# Fitting a helical minibinder to a GxxExxY protein

The site on this GxxExxY protein posed a mixed chemical problem. Hydrophobic side chains lay beside charged groups and exposed backbone, so a binder had to cover greasy surface while supplying partners for polar atoms that it cut off from water. All structures here were generated by a model, and the effects on binding were predicted from them rather than measured.

Target sequence: MATNNTNKKHTVSVKVIYPELSYQIVGILFNAHKELGMYAREKQYGDYIEKALKENGVICEREFDIGGSGNIVDFLIENKIVLELKTVKEMPQDNFRQIQNYLQQTKKRLGILVNFQESHLQPKRIIRIDNV

Starting minibinder, 67 residues: NTEEELEAILEEMEKAAKNSDNPKALIMLLAAAQDFRGENDLTPEQQERLQKEMRKVERKYEKLMDQ

This is the structural model for those sequences.
Amino acid sequence: MATNNTNKKHTVSVKVIYPELSYQIVGILFNAHKELGMYAREKQYGDYIEKALKENGVICEREFDIGGSGNIVDFLIENKIVLELKTVKEMPQDNFRQIQNYLQQTKKRLGILVNFQESHLQPKRIIRIDNV
Amino acid sequence: NTEEELEAILEEMEKAAKNSDNPKALIMLLAAAQDFRGENDLTPEQQERLQKEMRKVERKYEKLMDQ
């Protein structure tokens, strides 16, 4: 008897891809932003995130080279989620296309794109478009 | 159908933006909205409605985290 109760059982009728893993990742991203602020270097966010994933028993590969192509994703998490970190003042339009390309090449369903140089962190979810 | 599913999501987000005190539930609603948008060919009007409600949920989340 699940309902859309946001207090205890938020059984949302809509599907979320990898809900528990992605929530865990998003929590780590918010903690990284809170601890390091918005002006740290990308490597510092990466180091924090990698440490937090390992401490929570989450398997990740950092600086993953997609099939030797020279296309490097910042993280491949649990062989399921591609995570890309940015530290830029304005997010270029091409970042979403780049993540879509990575998802196509890795055959993963979900990417998360996050820009830490924002006062209010807004991780973006990108779903692989089939047949692209 | 897609419009019915969109309306359900919008109603849930509107309720959560007004009443929720659960940060996890807000994040999961945002995830659901983003995945719905990614899995469906929404019209520009549908995308605008979804984005507007997402901003309300995001603002509610920020309020809770500032407390």
């Amino acid at each position: 008897m699940a309902t859309n109760n946001t207090n205890k059982k938020h059984t949302v009728s809509v599907k979320v891809i990898y809900p528990e893993l992605s929530y865990q990742i998003v929590g780590i991203l918010f903690n990284a932003h809170k601890e390091l602020g918005m002006y740290a270097r990308e490597k510092q966010y990466g180091d924090y995130i990698e440490k937090a994933l390992k401490e929570n028993g989450v398997i990740c590969e950092r600086e993953f080279d997609i099939g030797g192509s020279g296309n490097i994703v910042d993280f491949l998490i649990e062989n399921k989620i591609v995570l890309e970190l940015k530290t830029v003042k304005e997010m270029p339009q091409d970042n979403f296309r780049q993540i879509q390309n990575y998802l196509q090449q890795t055959k993963k369903r979900l990417g998360i794109l996050v820009n830490f140089q924002e006062s209010h962190l807004q991780p973006k979810r990108i779903i692989r478009i089939d047949n692209v | 159908n897609t419009e019915e599913e969109l309306e359900a999501i919008l109603e849930e987000m509107e309720k959560a933006a007004k009443n929720s005190d659960n940060p996890k539930a807000l994040i999961m609603l945002l995830a659901a909205a983003q995945d719905f948008r990614g899995e469906n060919d929404l019209t520009p009007e549908q995308q605008e409605r979804l984005q507007k409600e997402m901003r309300k949920v995001e603002r509610k989340y920020e309020k809770l985290m500032d407390q």

Binder helix 2 supplied most of the starting interface. Its I27, M28, A31 and A32 covered a patch formed by target V14, V16, P19, Y23 and V26, while its K24 paired with target E20. Binder Q34 and D35 hydrogen-bonded to the backbone of target R125 and I17, respectively. From helix 3, binder E58, Y61 and E62 met target Q122, F30 and H120.

Each mutant was made from, and compared with, the working design, meaning the best sequence so far. Replacements always refer to the binder.

## D21M, D35K and E62D

The mutant carrying D21M, D35K and E62D scored far below the starting design, and the model could not place it reliably. Binder D35 had formed a salt bridge with target R125, so lysine plausibly turned attraction into repulsion. Binder D21 had no stable contact, but shortening E62 might also have cost its hydrogen bond to target H120.

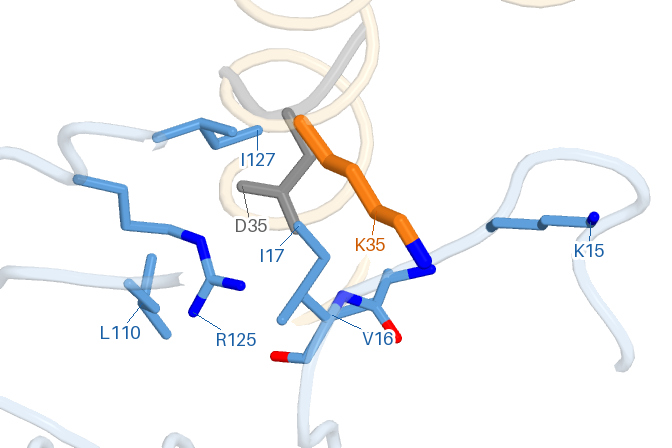
D35K overlaid on the earlier pose near target I17, R125 and I127, with the old side chain gray, the new one orange and target residues blue. Throughout, dashed lines are the polar contacts of just the one model drawn; a bond that most other predictions lack is treated as absent in the text.

## N22S, E39K and E62F

Together, N22S, E39K and E62F were computed to be unfavorable. Binder K39 kept contact with target I127 and added a hydrogen bond to the backbone of target K15. Binder F62 lost the hydrogen bond to target H120 but lay against target F30 and H120, while binder position 22 stayed off the interface. These contacts did not explain the decline.

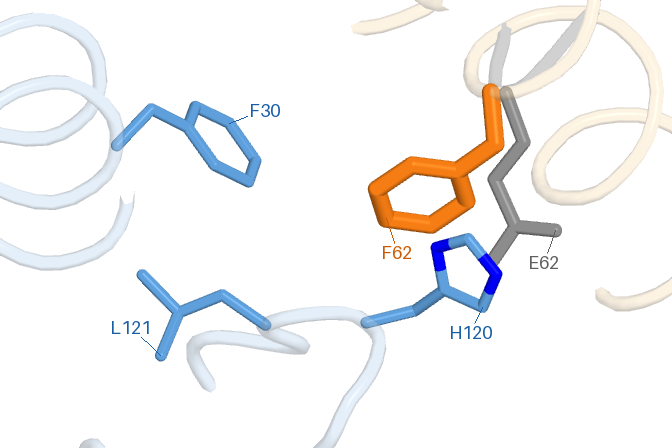
E62F beside target F30, H120 and L121.

## E12P

E12P scored about level with the working design and was not kept. In helix 1, the glutamate had only grazed target V12, and the proline only grazed target T11. Proline usually strains a helix, but there was apparently little interface here to disturb.

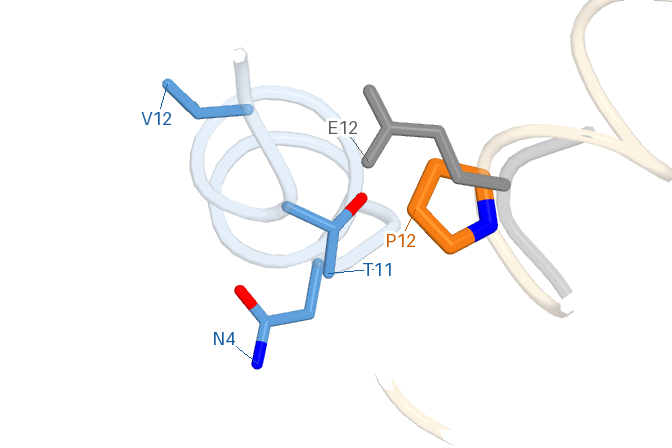
E12P near target N4, T11 and V12.

## N22E, A31I and Y61W

With N22E, A31I and Y61W, the binder was much less likely to bind, by the model. Binder A31 had fitted against target V16 and R125, whereas isoleucine met target S22, V26 and R125. The binder shifted, and helix 3 lost its hydrogen bonds to target Q122 and H120. Extra bulk at position 31 may have displaced it, although binder W61, still against target F30, could have contributed.

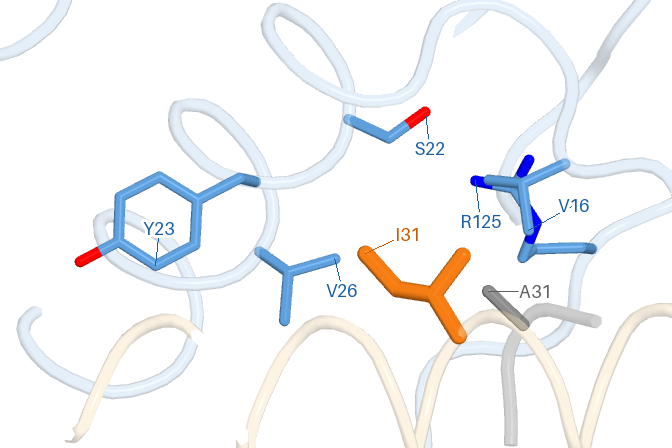
A31I among target V16, S22, V26 and R125.

## A25E

A25E was computed to be roughly neutral, so the working design stood. Although this position belonged to helix 2, neither alanine nor glutamate made lasting contact with the target, which probably explained why a new charge was tolerated.

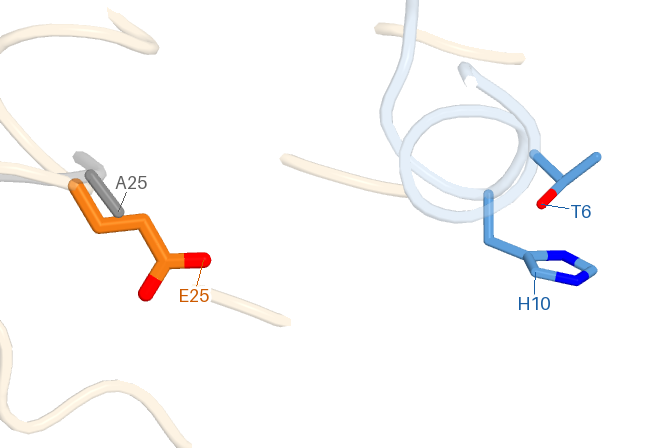
A25E with target T6 and H10.

## N22Y, A25G and M28Q

Combining N22Y, A25G and M28Q left the predicted likelihood of binding about the same, and none was retained. Binder M28 had touched target V16, P19 and Y23. Glutamine kept only target P19 but hydrogen-bonded to its backbone, and binder E58 settled against target Q122. These gains may have offset the lost hydrophobic contact. Binder positions 22 and 25 remained unengaged.

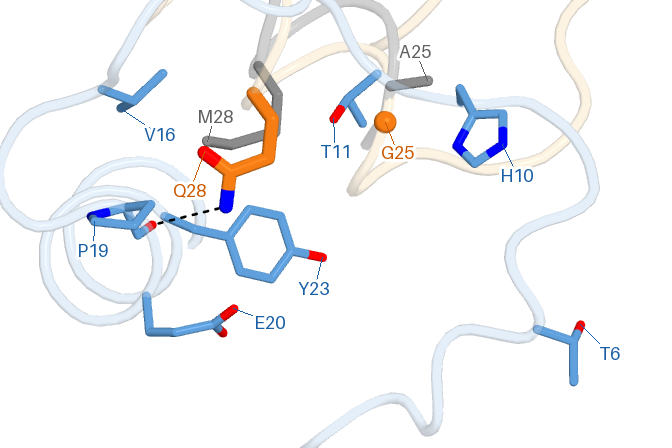
M28Q and A25G with target H10, V16, P19 and Y23.

## N22S, L29P and E62Y

The N22S, L29P and E62Y mutant scored on a par with the working design and was set aside. Binder Y62 stayed against target H120 and hydrogen-bonded to the backbone of target H120 and L121. However, the binder moved, losing its salt bridge to target E20 and its hydrogen bond to target Q122, so gains and losses perhaps cancelled. Neither the serine nor the proline held on to the target.

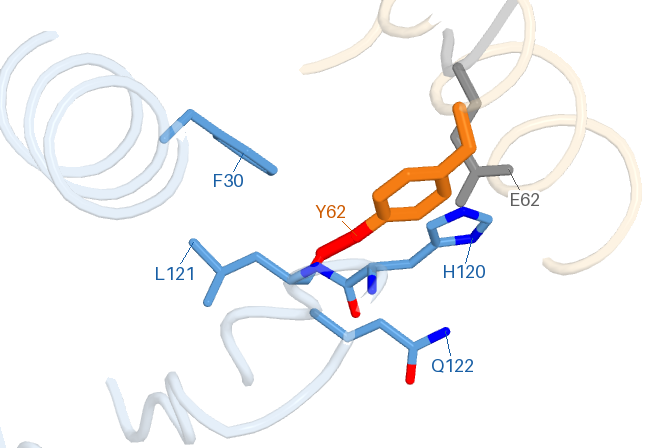
E62Y beside target F30, H120, L121 and Q122.

## E12V, Q34M and E39K

E12V, Q34M and E39K were strongly unfavorable as a set in the calculation, which gave no dependable binding geometry. Methionine lacks the amide with which binder Q34 could bond to the backbone of target R125. Lysine also reversed the binder's charge beside target I127. Either change could have mattered, whereas binder E12 had been only marginally involved.

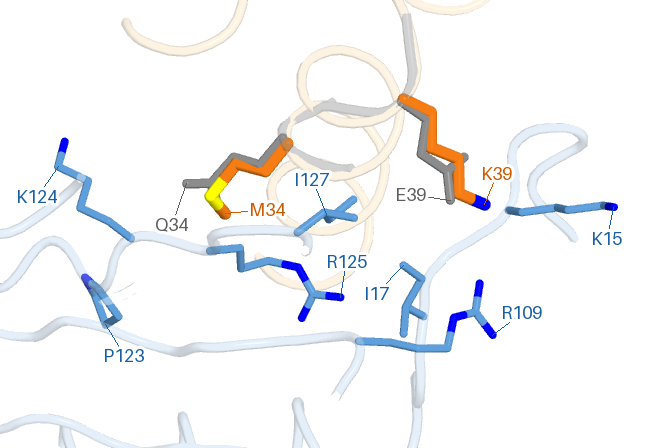
Q34M and E39K overlaid on the earlier pose near target R109, R125 and I127.

## E39I

By the model, E39I was about as likely to bind as the working design, which stayed unchanged. Isoleucine rested on target I127 just as glutamate had, suggesting that this contact did not require a negative charge.

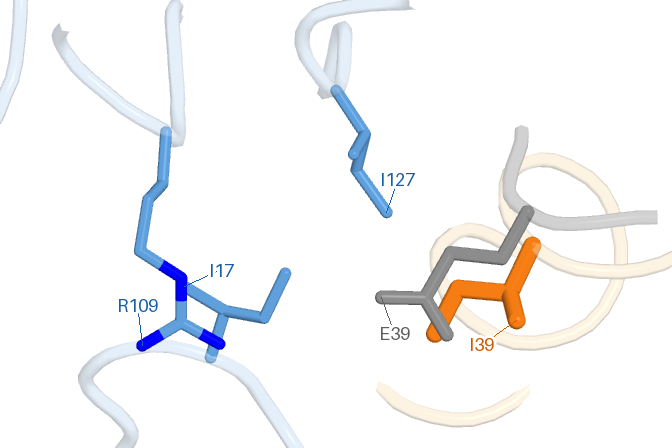
E39I near target I17, R109 and I127.

## M28R, Q34A and D35K

The combination of M28R, Q34A and D35K scored far below the working design. No convincing complex emerged, leaving only the old contacts to reason from. Arginine put a charge where methionine had covered target V16, P19 and Y23, alanine removed a partner for the target backbone, and lysine again replaced the acid facing target R125. Any of these could have been costly.

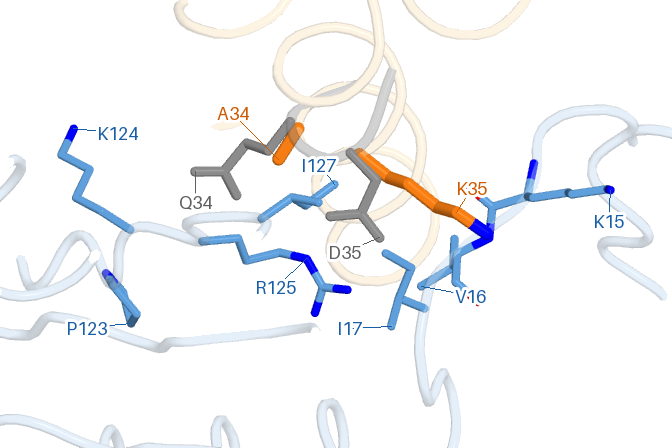
D35K and Q34A overlaid on the earlier pose near target I17, R125 and I127.

## E62F

On its own, E62F made the binder much more likely to bind, by the model, and this mutant became the working design. Phenylalanine gave up glutamate's hydrogen bond to target H120 and nestled against the rings of target F30 and H120. Binder I27 also reached target F30. Burying this aromatic surface was probably worth more than a hydrogen bond for which water could compete.

The earlier mutant containing E62F had therefore been held back by N22S, E39K or both. Suspicion fell mainly on E39K, since N22S lay off the interface and had also appeared in a neutral mutant.

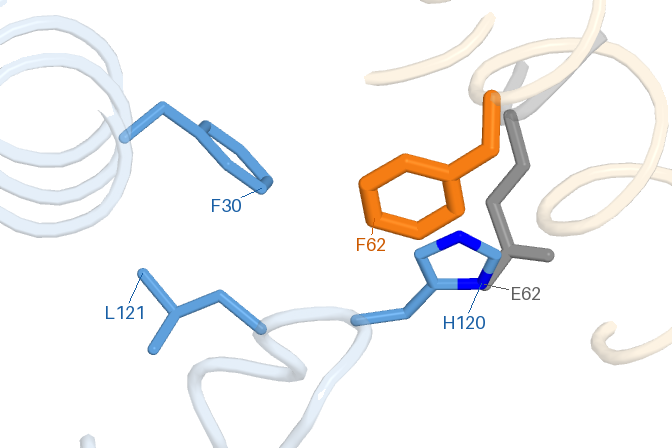
E62F with target F30, H120 and L121.

## I27W, Q34W and D35E

Adding I27W, Q34W and D35E was computed to be highly unfavorable, and the binder's placement became uncertain. Binder I27 had lain against target Y23 and F30, while binder Q34 and D35 had bonded to the target backbone. All three replacements enlarged side chains already in contact, so crowding was a reasonable explanation. Even glutamate, which preserves the charge, carries it one carbon farther out.

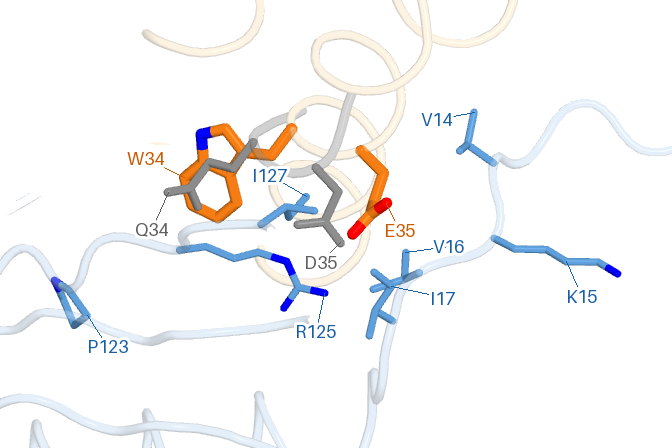
D35E and Q34W near target I17, P123, R125 and I127.

## A31Y, D35N and G38W

A mutant with A31Y, D35N and G38W scored far below the working design and had no trustworthy modelled orientation. Tyrosine probably overfilled the space by target V16 and R125, and neutral asparagine could not preserve the salt bridge to that arginine. Tryptophan added a large ring where glycine had only skimmed target I127. Their effects could not be separated.

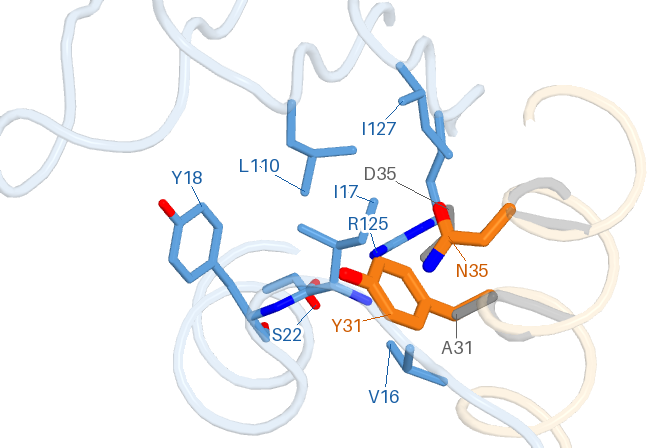
D35N and A31Y overlaid on the earlier pose near target V16, I17 and R125.

## I9L, G38Q and E39L

I9L, G38Q and E39L together scored above the working design, and all three were carried forward alongside E62F. Binder Q38 reached what glycine could not, hydrogen-bonding to the backbone of target R125 and I127 and lying along target I126 and I127. An amide suits exposed strand backbone because it can both donate and accept hydrogen bonds.

Binder L9 met target V14, which I9 had no longer touched consistently, and binder F36 joined it there. Binder L39 stayed on target I127 but gave up a salt bridge that E39 had made with target R109 in the preceding working design. G38Q offered an attractive explanation for the gain, but no mutant isolated it.

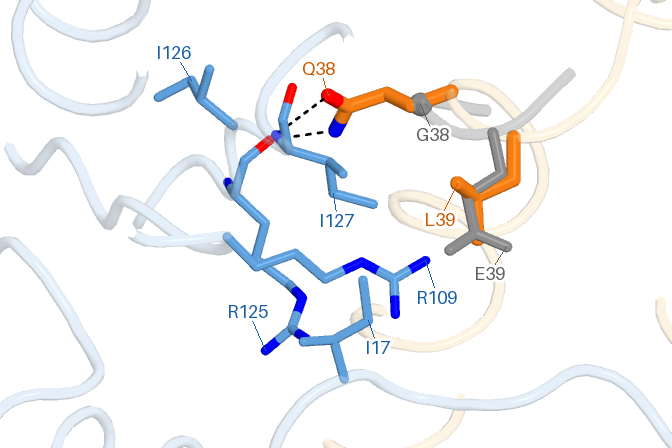
G38Q and E39L beside target R109, R125, I126 and I127.

## A31W, A32Y and E58S

The model judged the A31W, A32Y and E58S mutant much less likely to bind. Binder W31 kept alanine's neighbors and added target S22, Y23 and V26. However, binder position 32 moved from target V14 to K15, binder F36 also lost target V14, and serine dropped the hydrogen bond to target Q122. The large rings may have spoiled the close fit of helix 2, even though tryptophan touched more of the target.

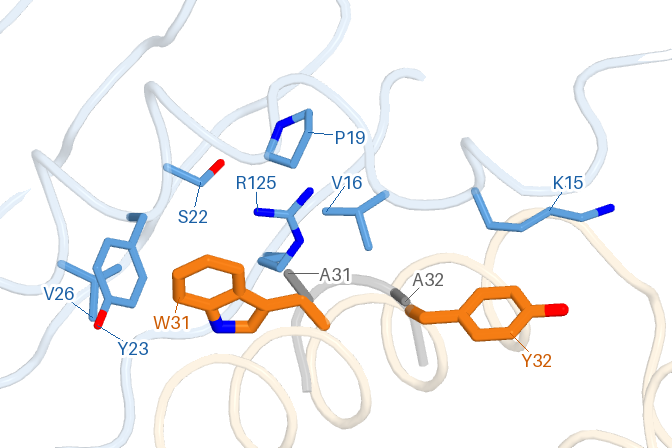
A31W and A32Y among target K15, V16, Y23, V26 and R125.

## Q34E

Q34E scored below the working design and was not adopted. Glutamate still lay against target R125, but the hydrogen bond to its backbone disappeared. Glutamine and glutamate are nearly the same shape, yet only glutamine normally donates a side-chain hydrogen bond. This single replacement thus suggested that the position needed a donor, presumably for a backbone carbonyl.

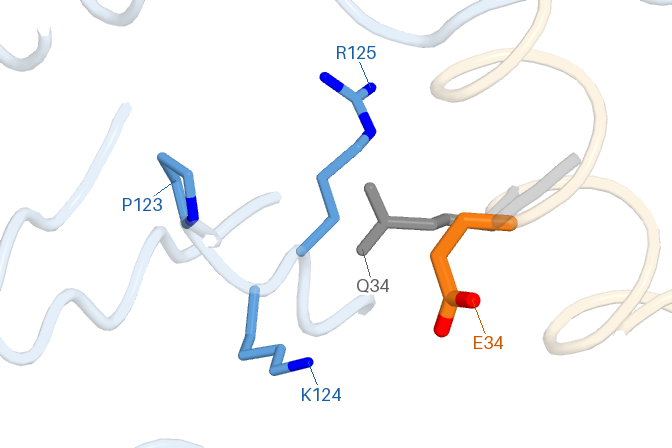
Q34E beside target P123, K124 and R125.

## The final design

The best design carried I9L, G38Q, E39L and E62F and was far more likely to bind than the start, by the model. Its confidently predicted interface also included a hydrogen bond from binder E12 to target H10.

Final sequence: NTEEELEALLEEMEKAAKNSDNPKALIMLLAAAQDFRQLNDLTPEQQERLQKEMRKVERKYFKLMDQ

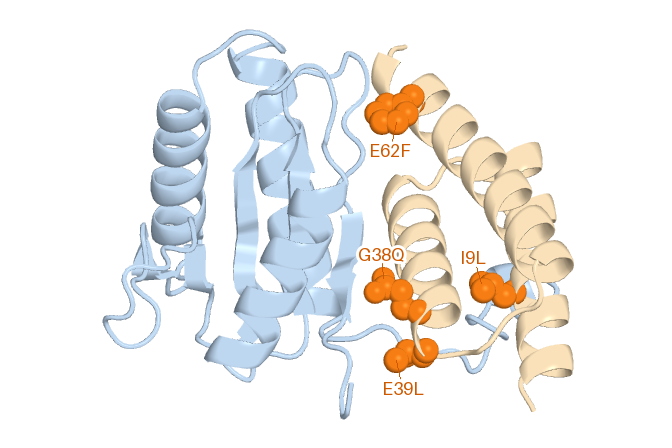
The final complex, with the target pale blue, the binder pale orange and side chains that differ from the start as orange spheres.

## What this target wants from a binder

The predictions most clearly favored phenylalanine at binder position 62, against target F30 and H120, with binder I27 and Y61 completing the cluster. Along the target's R125 to I127 strand, they favored glutamine at binder position 34 and, on evidence from combined replacements, glutamine at 38 and aspartate at 35.

The best modelled fit kept alanines at binder positions 31 and 32, close to target V16 and V14, with hydrophobic side chains at binder positions 9, 28, 36 and 39. There was some latitude, as glutamine appeared acceptable at 28, and glutamate and isoleucine scored alike at 39.

The predictions argued against removing the donor at binder position 34, enlarging 31, replacing D35 or putting lysine at 39, although the last three were tested only alongside other changes. Overall, they favored a binder with small residues where its helix approached closely, nonpolar cover for the target's rings, and polar partners of the proper length for its exposed backbone.